# An antibody Fv against adrenal ferredoxin

## The starting interface

The starting design is an antibody Fv whose heavy (VH) and light (VL) domains sit across a patch of strands and loops on adrenal ferredoxin. Every structure and binding effect described here comes from computation, not from measurement.

Target sequence: SSSEDKITIHFINRDGEKLTTQGKIGDSLLDVVVENNLDIDGFGACEGTLACSTCHLIFEDHIYEKLDAITDEENDMLDLAYGLTDRSRLGCQIYLTKSMDNMTVRVPDAVADARQSVDVGKNS

Starting design: VH: QVQLVQSGAEVKKPGASVKVSCKAFGYTFTETLMHWVRQAPGQGLEWVGWINAGRGSTRYAQKFQGRVTMTRDTSISTAYMELSRLRSDDTAVYYCARGKDWFDPYTIDYWGQGTMVTVSS VL: DIQMTQSPSSVSASVGDRVTIACQASQSVEDFLNWYQQRPGKAPQLLIYKASNLDSGVPSRFSGSGSGTDFTLTINSLQPEDFATYYCQQDYTNSLTFGGGTKLEIK

Co-folded model of the target and the binder:
């Protein structure tokens, strides 16, 4: 089957623009952003390797409650993200299911990666 | 408890501009979008655009591109809509209207009382 | 822009009646459809969001249904305060559009 397992996802970017696209069940939310070239600056810089927190997304309560349990590795990386909420996850770790059809996810207002600060070694 | 309070009625001549204000109470002004919607006398509702109260970014309906400017002052929780080069068919009640919340900013849940703008020669 | 067409444009009914108002989108808006009530001389108020979810405080005699292009607002057992104009609105796209409205009048 070609598209019978696709769902629609709505992203609200930092500016408030709604970016509506489709993703295939089993893809990650990072896959969706990358494959559809969504205009979300700096999203997924580490390409899903859990080496950054730039794929931080915020979910609706009823969606968040049904997500697979967060791993320690994801949680440690997520703790480095600005704008954490009680409904935050890293999008590269979230794989689409049918129950997510038509869900809205919010891009946090600011995206920063403390690891980048350490790599630059800036003293200011 | 959420309340949007708009500036008073305006009477303008064709070619002039009008600036309507909308002061927000009872919620965090910067967390969501403020929409503007107008209603000509005896007519339906027409979306004009929105401003992100926190970031200041805007989106306008195509019909109003080039004539509308939306701004805000976060220190007093107030949004503004300015419409220029007025013509008689801009006569309408102009509403500010809040996006429900930071997560769902496109559902409009609270409306201001409306500001009547009359354009006549 | 997605065009929203409401029918009928007006309807007369009596207290206690059941009334159905239709809204049709020119293309699929999935379930991104909201309903508003506007009483004479007042600002609109949200009734229903995402096609079928009642806003807080809205009486249960109101219900919404539909998805895609065809949507229905139903009012069971009309009350005197329900005589108003009703608007549908899509928020599927970034260019929000409203239906033309349906005026509900007392018979």
């Amino acid at each position: 089957s070609s598209s019978e397992d696709k769902i629609t996802i709505h992203f609200i970017n930092r500016d408030g623009e709604k970016l509506t696209t489709q993703g295939k069940i089993g893809d990650s939310l990072l896959d969706v952003v990358v494959e559809n070239n969504l205009d979300i600056d700096g999203f997924g810089a580490c390409e899903g390797t859990l080496a950054c927190s730039t794929c931080h997304l915020i979910f609706e309560d009823h969606i968040y409650e049904k997500l697979d349990a967060i791993t320690d590795e994801e949680n440690d990386m997520l703790d480095l993200a600005y704008g954490l909420t009680d409904r935050s996850r890293l999008g590269c770790q979230i794989y689409l299911t049918k129950s997510m059809d038509n869900m809205t996810v919010r891009v946090p207002d600011a995206v920063a990666d403390a690891r980048q600060s350490v790599d630059v070694g800036k003293n200011s | 408890q959420v309340q949007l309070v708009q500036s008073g009625a305006e009477v303008k001549k064709p070619g002039a501009s009008v600036k309507v204000s909308c002061k927000a109470f009872g919620y965090t002004f910067t967390e969501t979008l403020m929409h503007w919607v107008r209603q000509a006398p005896g007519q339906g509702l027409e979306w004009v655009g929105w401003i992100n109260a926190g970031r200041g970014s805007t989106r306008y309906a195509q019909k109003f591109q080039g004539r509308v400017t939306m701004t805000r002052d976060t220190s007093i929780s107030t949004a503004y809509m300015e419409l220029s080069r007025l013509r008689s068919d801009d006569t309408a009640v102009y509403y500010c209207a809040r996006g429900k919340d930071w997560f769902d900013p496109y559902t409009i849940d609270y409306w201001g009382q409306g500001t009547m703008v009359t354009v006549s020669s | 822009d997605i065009q929203m067409t409401q029918s009928p444009s007006s309807v007369s009914a009596s207290v206690g009646d059941r009334v159905t108002i239709a809204c049709q989108a020119s293309q699929s808006v999935e379930d991104f459809l909201n309903w508003y009530q506007q009483r004479p001389g007042k600002a609109p108020q949200l009734l229903i969001y995402k096609a079928s979810n009642l806003d807080s405080g809205v009486p249960s005699r109101f219900s919404g249904s539909g998805s895609g292009t065809d949507f229905t607002l139903t009012i069971n057992s009309l009350q005197p305060e329900d005589f108003a104009t009703y608007y549908c609105q899509q928020d599927y796209t970034n260019s929000l559009t409203f239906g033309g409205g349906t005026k509900l009048e007392i018979k």

Numbering is sequential along each chain and follows no antibody scheme. Binder residues are marked VH or VL; unmarked residues belong to the target.

CDR-H2 lies along target R14 to E17. VH W50 rests on G16 and E17, VH N52 and VH S57 hydrogen-bond to the D15 backbone, and VH R55 and VH R59 form salt bridges with D15 and E17, respectively. In CDR-H3, VH W102 and VH F103 cover I58 and R106, while VH Y106 lies against G16 and K18. The light chain meets H10 through CDR-L1 and K18 through CDR-L3.

Each design is built from and compared with the template, the best design so far.

## The loops around target H10 to K18

Q: What happens when VH L33Y in CDR-H1 is combined with VL F32A in CDR-L1?

A: The design is predicted to bind far worse, and the template stays. VH L33 only grazes D15 and G16, while VL F32 rests against H10. The new complex cannot be modelled reliably. Tyrosine may crowd the interface and alanine may leave H10 uncovered, but their effects cannot be separated.

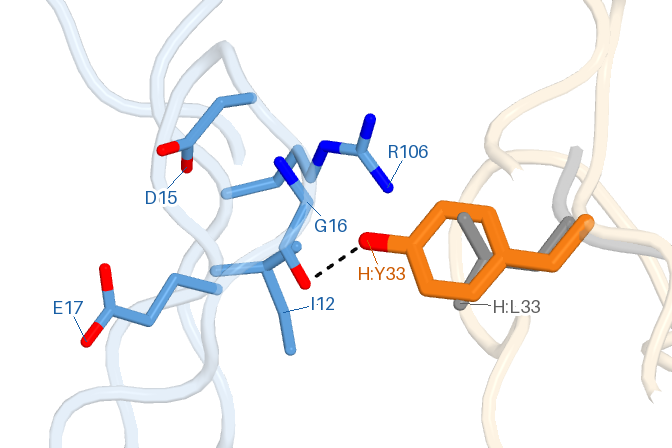
VH L33Y near target I12, D15, G16 and E17, with the old side chain gray, the new one orange and target residues blue. Here and below, any dashes link polar atoms that lie close in one sampled model; the discussion ignores those that don't recur across predictions.

Q: How does the binder fare with VH Y106W in CDR-H3 and VL N94Y in CDR-L3?

A: The pair is computed to be strongly unfavorable and is dropped. VH Y106 hydrogen-bonds to the G16 backbone, and VL N94 to E17 and the K18 backbone. No dependable binding arrangement emerges afterward. Both replacements add bulk and alter hydrogen-bonding groups, so either could spoil the fit.

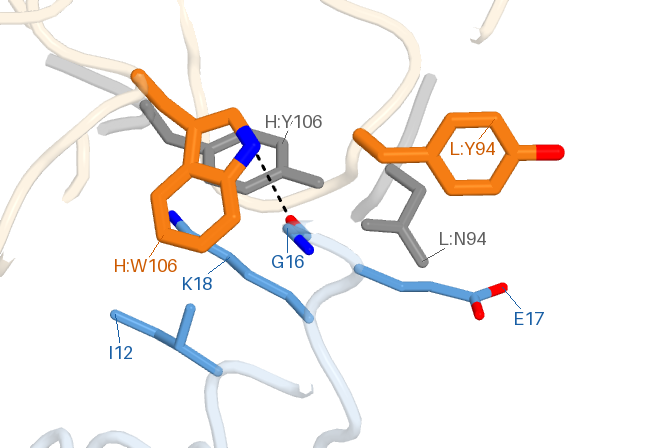
VH Y106W and VL N94Y beside target I12, G16, E17 and K18.

Q: What does VH R55S do in CDR-H2?

A: Predicted binding is about unchanged, and the template keeps arginine. That residue lies against R14, bonds to its backbone and pairs with D15, whereas serine just brushes D15 and S124. Meanwhile, VH S57 shifts its hydrogen bond from the backbone of D15 to the side chain, and VH W102 gains one to D109. These adjustments may offset the lost salt bridge.

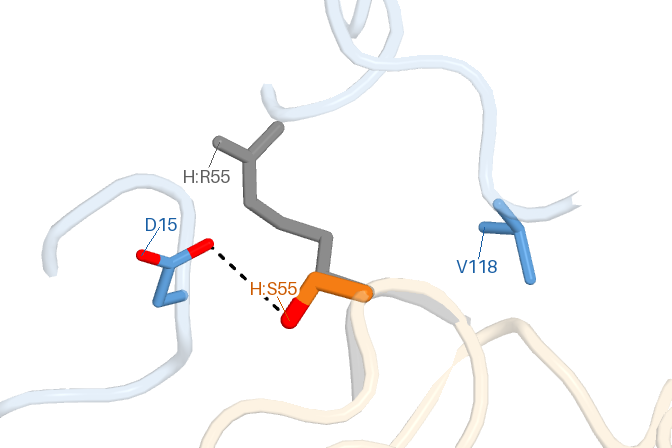
VH R55S with target D15 and V118, the old binder overlaid on the new pose.

Q: What is the effect of VL N94I alone?

A: It is predicted to diminish binding greatly and is not kept. Isoleucine has no side-chain group to reproduce asparagine's hydrogen bonds to E17 and the K18 backbone. The binder's placement becomes uncertain, plausibly because a branched, nonpolar residue suits this polar site poorly.

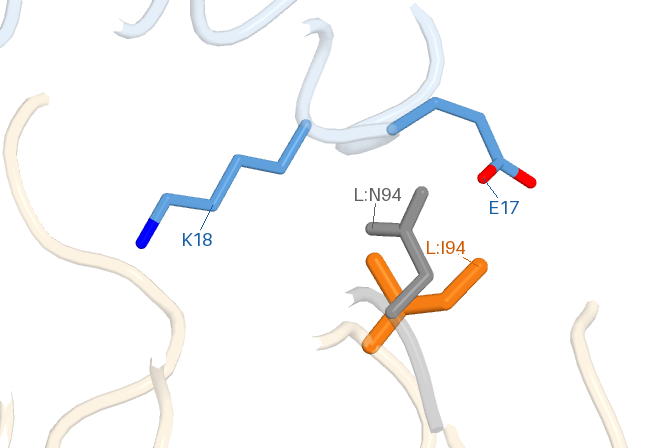
VL N94I next to target E17 and K18.

## The tip of CDR-H3

Q: How does the complex respond to VH W102E?

A: The replacement is computed to be roughly neutral, so tryptophan remains. VH W102 covers I58 and R106 and bonds to R106 through its own backbone. Glutamate still leans on R106 and forms a salt bridge with R87, while VH R55 comes close to the like-charged R14. Charge pairing with this basic patch may compensate for the lost aromatic surface.

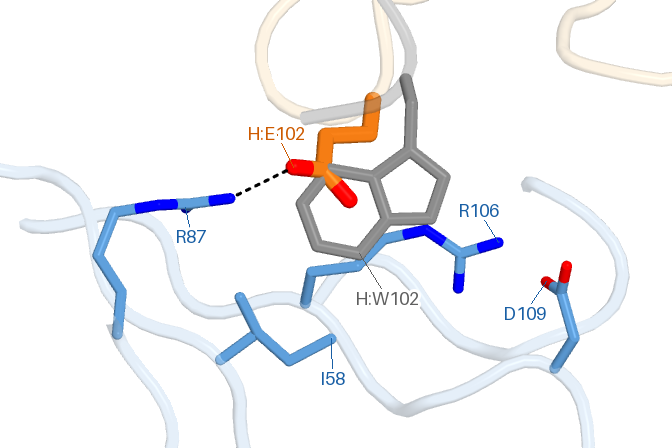
VH W102E among target I58, R87, R106 and D109.

Q: What about VH F103L, one position along?

A: This design is predicted to bind about as well as the template, which stands. Phenylalanine contacts I58, F59, E60, T104 and R106. Leucine gives up I58 and F59 but adds V105. Elsewhere, VH W50 reaches D15 and VL Y92 leaves T20. A sizeable nonpolar side chain seems sufficient here, even without a ring.

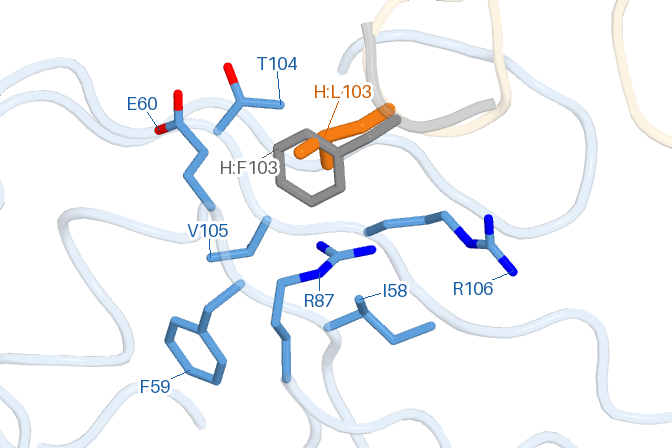
VH F103L with target I58 to E60 and T104 to R106.

## CDR-L3 and the heavy-chain loops

Q: What follows from pairing VH L33K with VL N94D?

A: Together they are predicted to destabilize the complex severely, and neither is retained. No trustworthy structure shows their contacts. Lysine brings charge to a position that only skimmed D15 and G16. Aspartate matches asparagine's shape, but lacks its hydrogen-bond donor and could repel E17. Either replacement might be responsible.

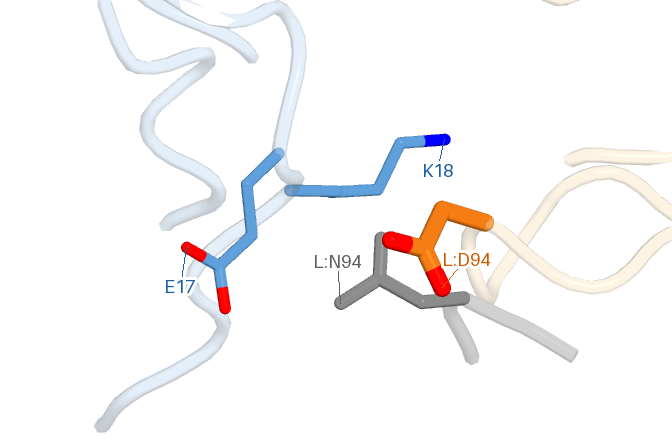
VL N94D beside target E17 and K18.

Q: How do VH R55G and VL N94L behave together?

A: The design is predicted to bind much worse and is set aside. Its binding geometry is unresolved. Glycine removes the side chain that engaged R14 and D15, and leucine removes the amide that bonded to E17 and K18. The earlier single replacements cast more suspicion on VL N94L, though glycine could also loosen CDR-H2.

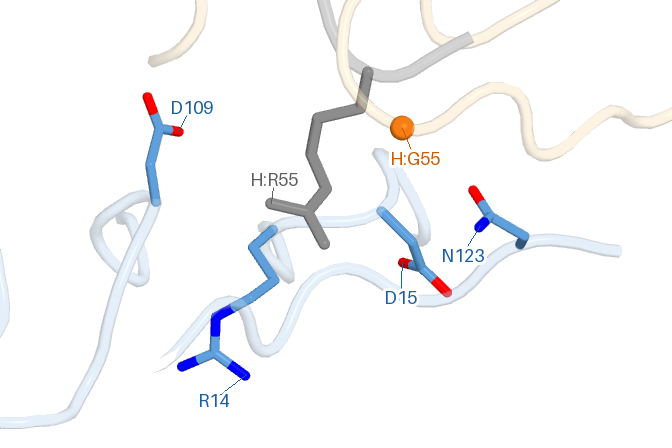
VH R55G with target R14, D15, D109 and N123.

Q: What does VL Y92L do in CDR-L3?

A: It is predicted to boost binding, and this design becomes the template. Tyrosine lay against H10 and T20, while leucine makes only glancing contact with H10 and K18. VL K50 gains a salt bridge to E60, and VL N94 loses its hydrogen bond to E17. Since leucine itself contacts so little, the gain may come from letting the light chain settle differently.

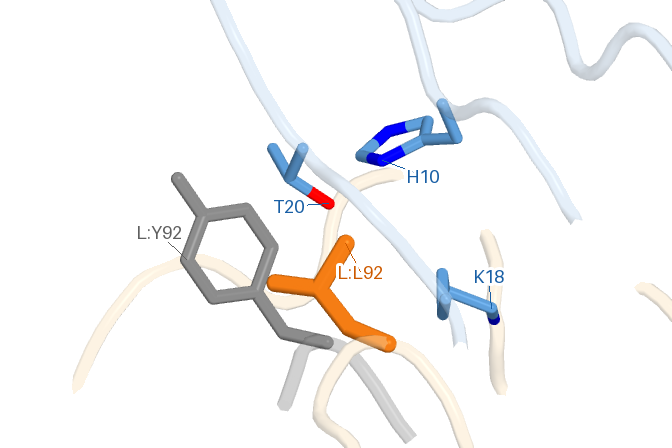
VL Y92L near target H10, K18 and T20.

## Sites with backbone hydrogen bonds

Q: With VL L92 in place, what is the effect of VH W102M?

A: Computed binding hardly changes, and the replacement is not adopted. In this template, tryptophan contacts R106 and D109 and makes its backbone hydrogen bond to R106. Methionine keeps only the packing against R106. However, VH N52 gains a bond to the R14 backbone, VH S57 bonds to D15, and VH F103 meets T104. As with glutamate, a side chain that still reaches R106 appears adequate.

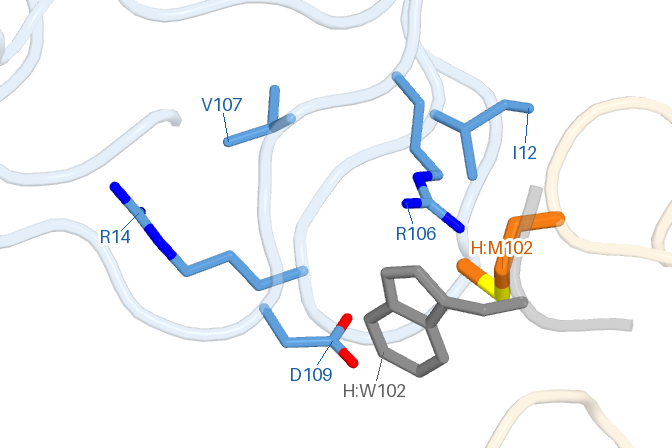
VH W102M among target I12, R14, R106, V107 and D109.

Q: How does VH N52D in CDR-H2 affect the complex?

A: It is computed to be highly unfavorable, so asparagine stays. The hydrogen bond to the D15 backbone disappears, leaving aspartate in faint contact with R14, D15 and G16. The VL K50 salt bridge to E60 also goes, and added contacts from VH F103 and VH Y106 do not compensate. The likely problem is exchanging a hydrogen-bond donor for a negative charge beside acidic D15.

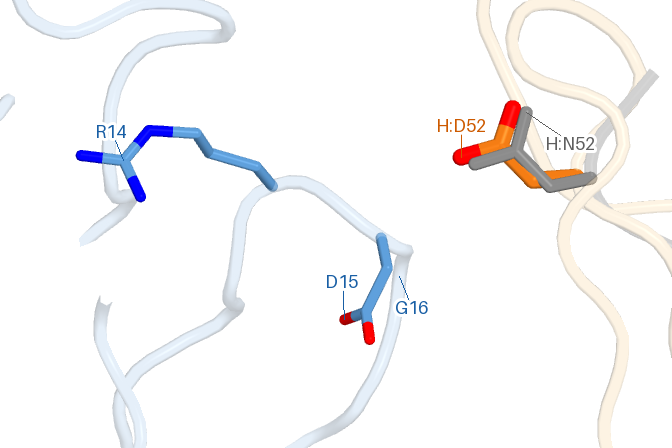
VH N52D facing target R14, D15 and G16.

Q: What happens with VL N94R?

A: Arginine is predicted to diminish binding sharply, leaving the template as it is. VL N94 lies against K18 and bonds to its backbone, whereas the new design cannot be placed with confidence. Arginine can donate hydrogen bonds, so that ability alone seems insufficient. Its length, or its positive charge near K18, may be the obstacle.

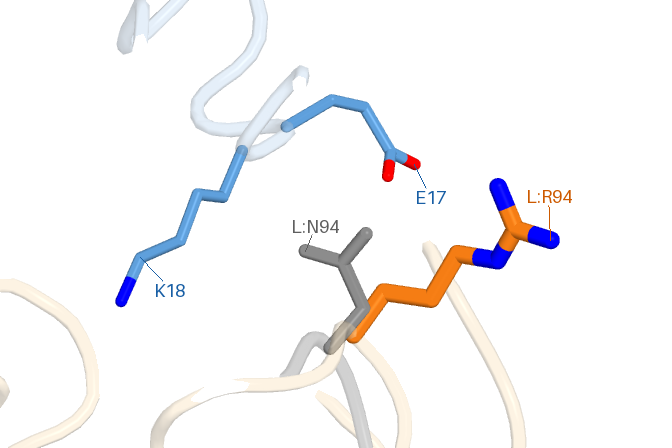
VL N94R alongside target E17 and K18.

## CDR-L1, CDR-H2 and the loop between them

Q: What comes of combining VL E30S and VL F32Y in CDR-L1?

A: The design is predicted to bind worse and is not carried forward. VL E30 bonded to H10 and touched N102; serine bonds to N102 instead. Tyrosine preserves the ring contact with H10 and adds hydrogen bonds to T104 and the N102 backbone. VH W50 and VH F103 gain packing, while VH Y106 loses its packing against G16. The new bonds may not repay the loss at H10, but neither replacement is tested alone.

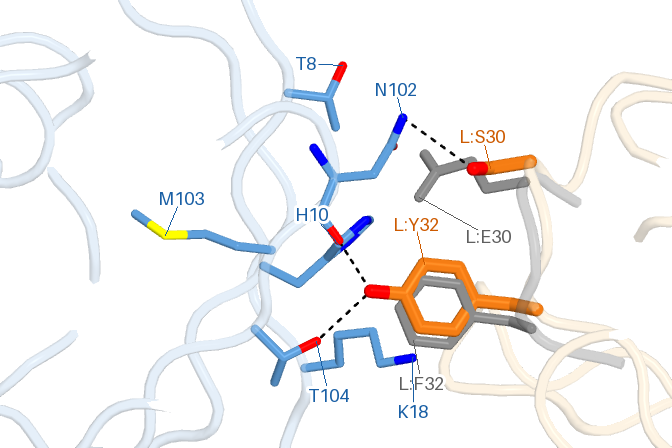
VL F32Y and VL E30S with target T8, H10, N102 and T104.

Q: How does VH S57A in CDR-H2 fare alongside VL D31N in CDR-L1?

A: The pair is predicted to stabilize the complex, and both enter the template. Alanine still rests on D15 but lacks serine's hydrogen bond to its backbone. VL position 31 has no persistent target contact before or after, and the VL K50 salt bridge to E60 is lost. These contacts do not explain the gain, and neither replacement can be credited separately.

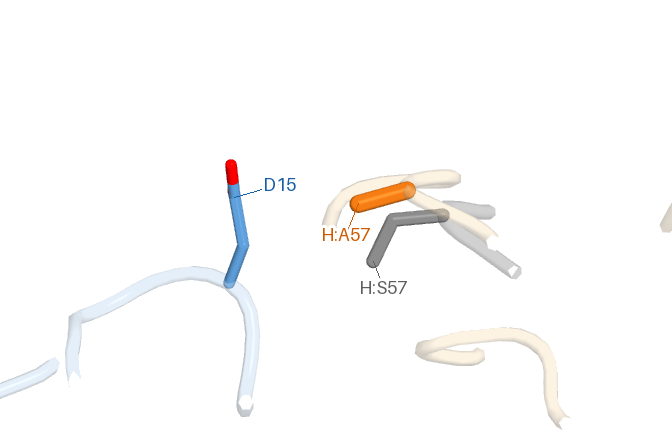
VH S57A against target D15.

Q: What does VH G54M do in CDR-H2?

A: It is computed to be unfavorable, and glycine is retained. Glycine scarcely reaches A112, whereas methionine lies against D109. A nonpolar side chain probably gains little beside a carboxylate, and the loop may depend on glycine's backbone freedom.

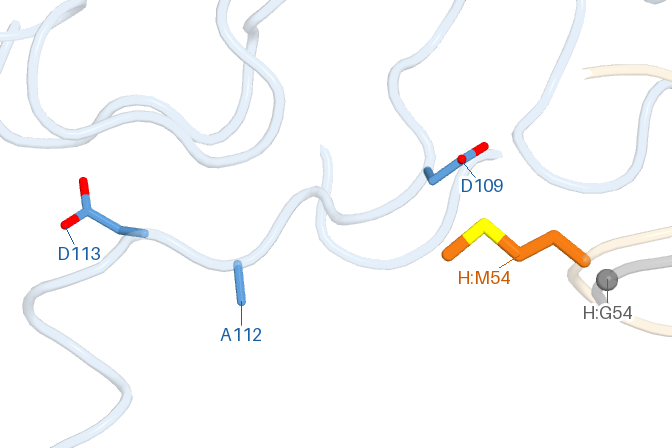
VH G54M near target D109, A112 and D113.

Q: What about VH R59Y, further along the same loop?

A: This design is predicted to bind better and takes over as the template. Arginine both lay against E17 and formed a salt bridge with it; tyrosine keeps just the packing. A rigid ring may cover E17 at a lower cost in lost motion and displaced water than a flexible, charged side chain.

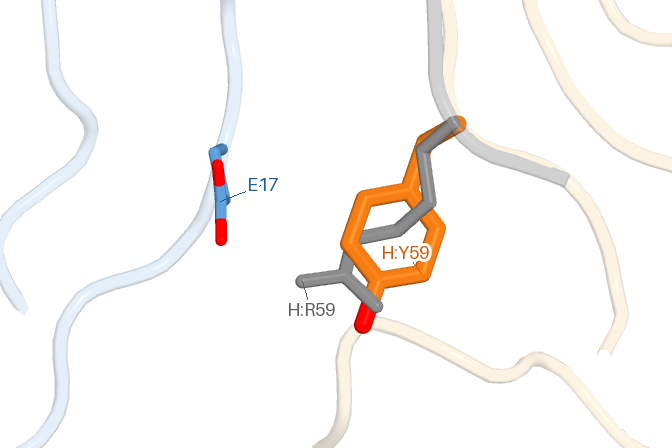
VH R59Y beside target E17.

Q: How does the complex respond to VH Y106P in CDR-H3 with VL F32N in CDR-L1?

A: The pair is predicted to destabilize it greatly, and the template holds. Proline touches I12 but gives up tyrosine's packing against G16 and K18 and its bond to the G16 backbone. Asparagine bonds to K18 in place of phenylalanine's contact with H10. Losing either ring could be costly, and proline may also reshape its loop.

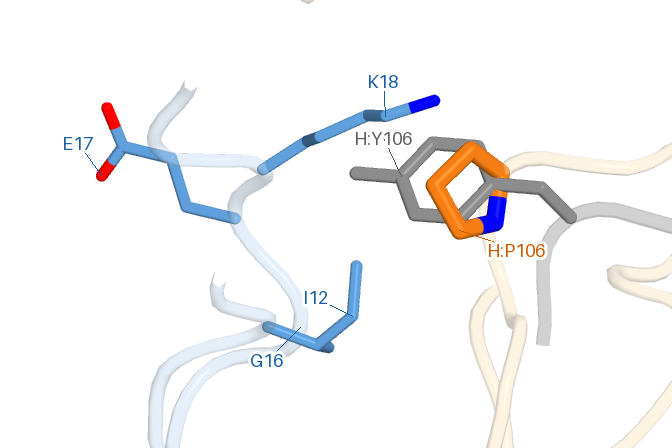
VH Y106P with target I12, G16, E17 and K18.

## The whole interface

The best design carries VH S57A, VH R59Y, VL D31N and VL Y92L. It is predicted to bind far better than the starting design, and its interface is modelled with confidence.

Final design: VH: QVQLVQSGAEVKKPGASVKVSCKAFGYTFTETLMHWVRQAPGQGLEWVGWINAGRGATYYAQKFQGRVTMTRDTSISTAYMELSRLRSDDTAVYYCARGKDWFDPYTIDYWGQGTMVTVSS VL: DIQMTQSPSSVSASVGDRVTIACQASQSVENFLNWYQQRPGKAPQLLIYKASNLDSGVPSRFSGSGSGTDFTLTINSLQPEDFATYYCQQDLTNSLTFGGGTKLEIK

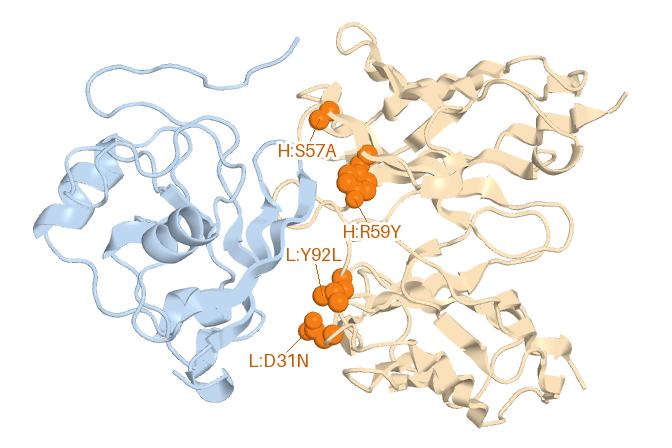
The final complex, with the target pale blue, the binder pale orange and side chains that differ from the start as orange spheres.

## What this target wants from a binder

The predictions most clearly favor compact, neutral amides that bond to the target backbone: VH N52 at D15 and VL N94 at K18. They disfavor aspartate at the former and isoleucine or arginine at the latter, and every paired design that replaces VL N94 also fares badly.

They support keeping aromatic VH Y106 over G16 and K18, with aromatic VL F32 and acidic VL E30 at H10, although that evidence comes only from paired replacements. VH W50 and VL D91 also sit in the interface but are untested.

Around R106 there is more freedom: tryptophan, glutamate and methionine are computed to serve similarly at VH 102, as are phenylalanine and leucine at VH 103. Salt bridges to D15 and E17 appear dispensable, since serine is tolerated at VH 55 and tyrosine is preferred at VH 59.

The predictions also favor leucine over tyrosine at VL 92, and VH A57 together with VL N31. They argue against methionine in place of VH G54, and against assuming that extra contacts will improve a design.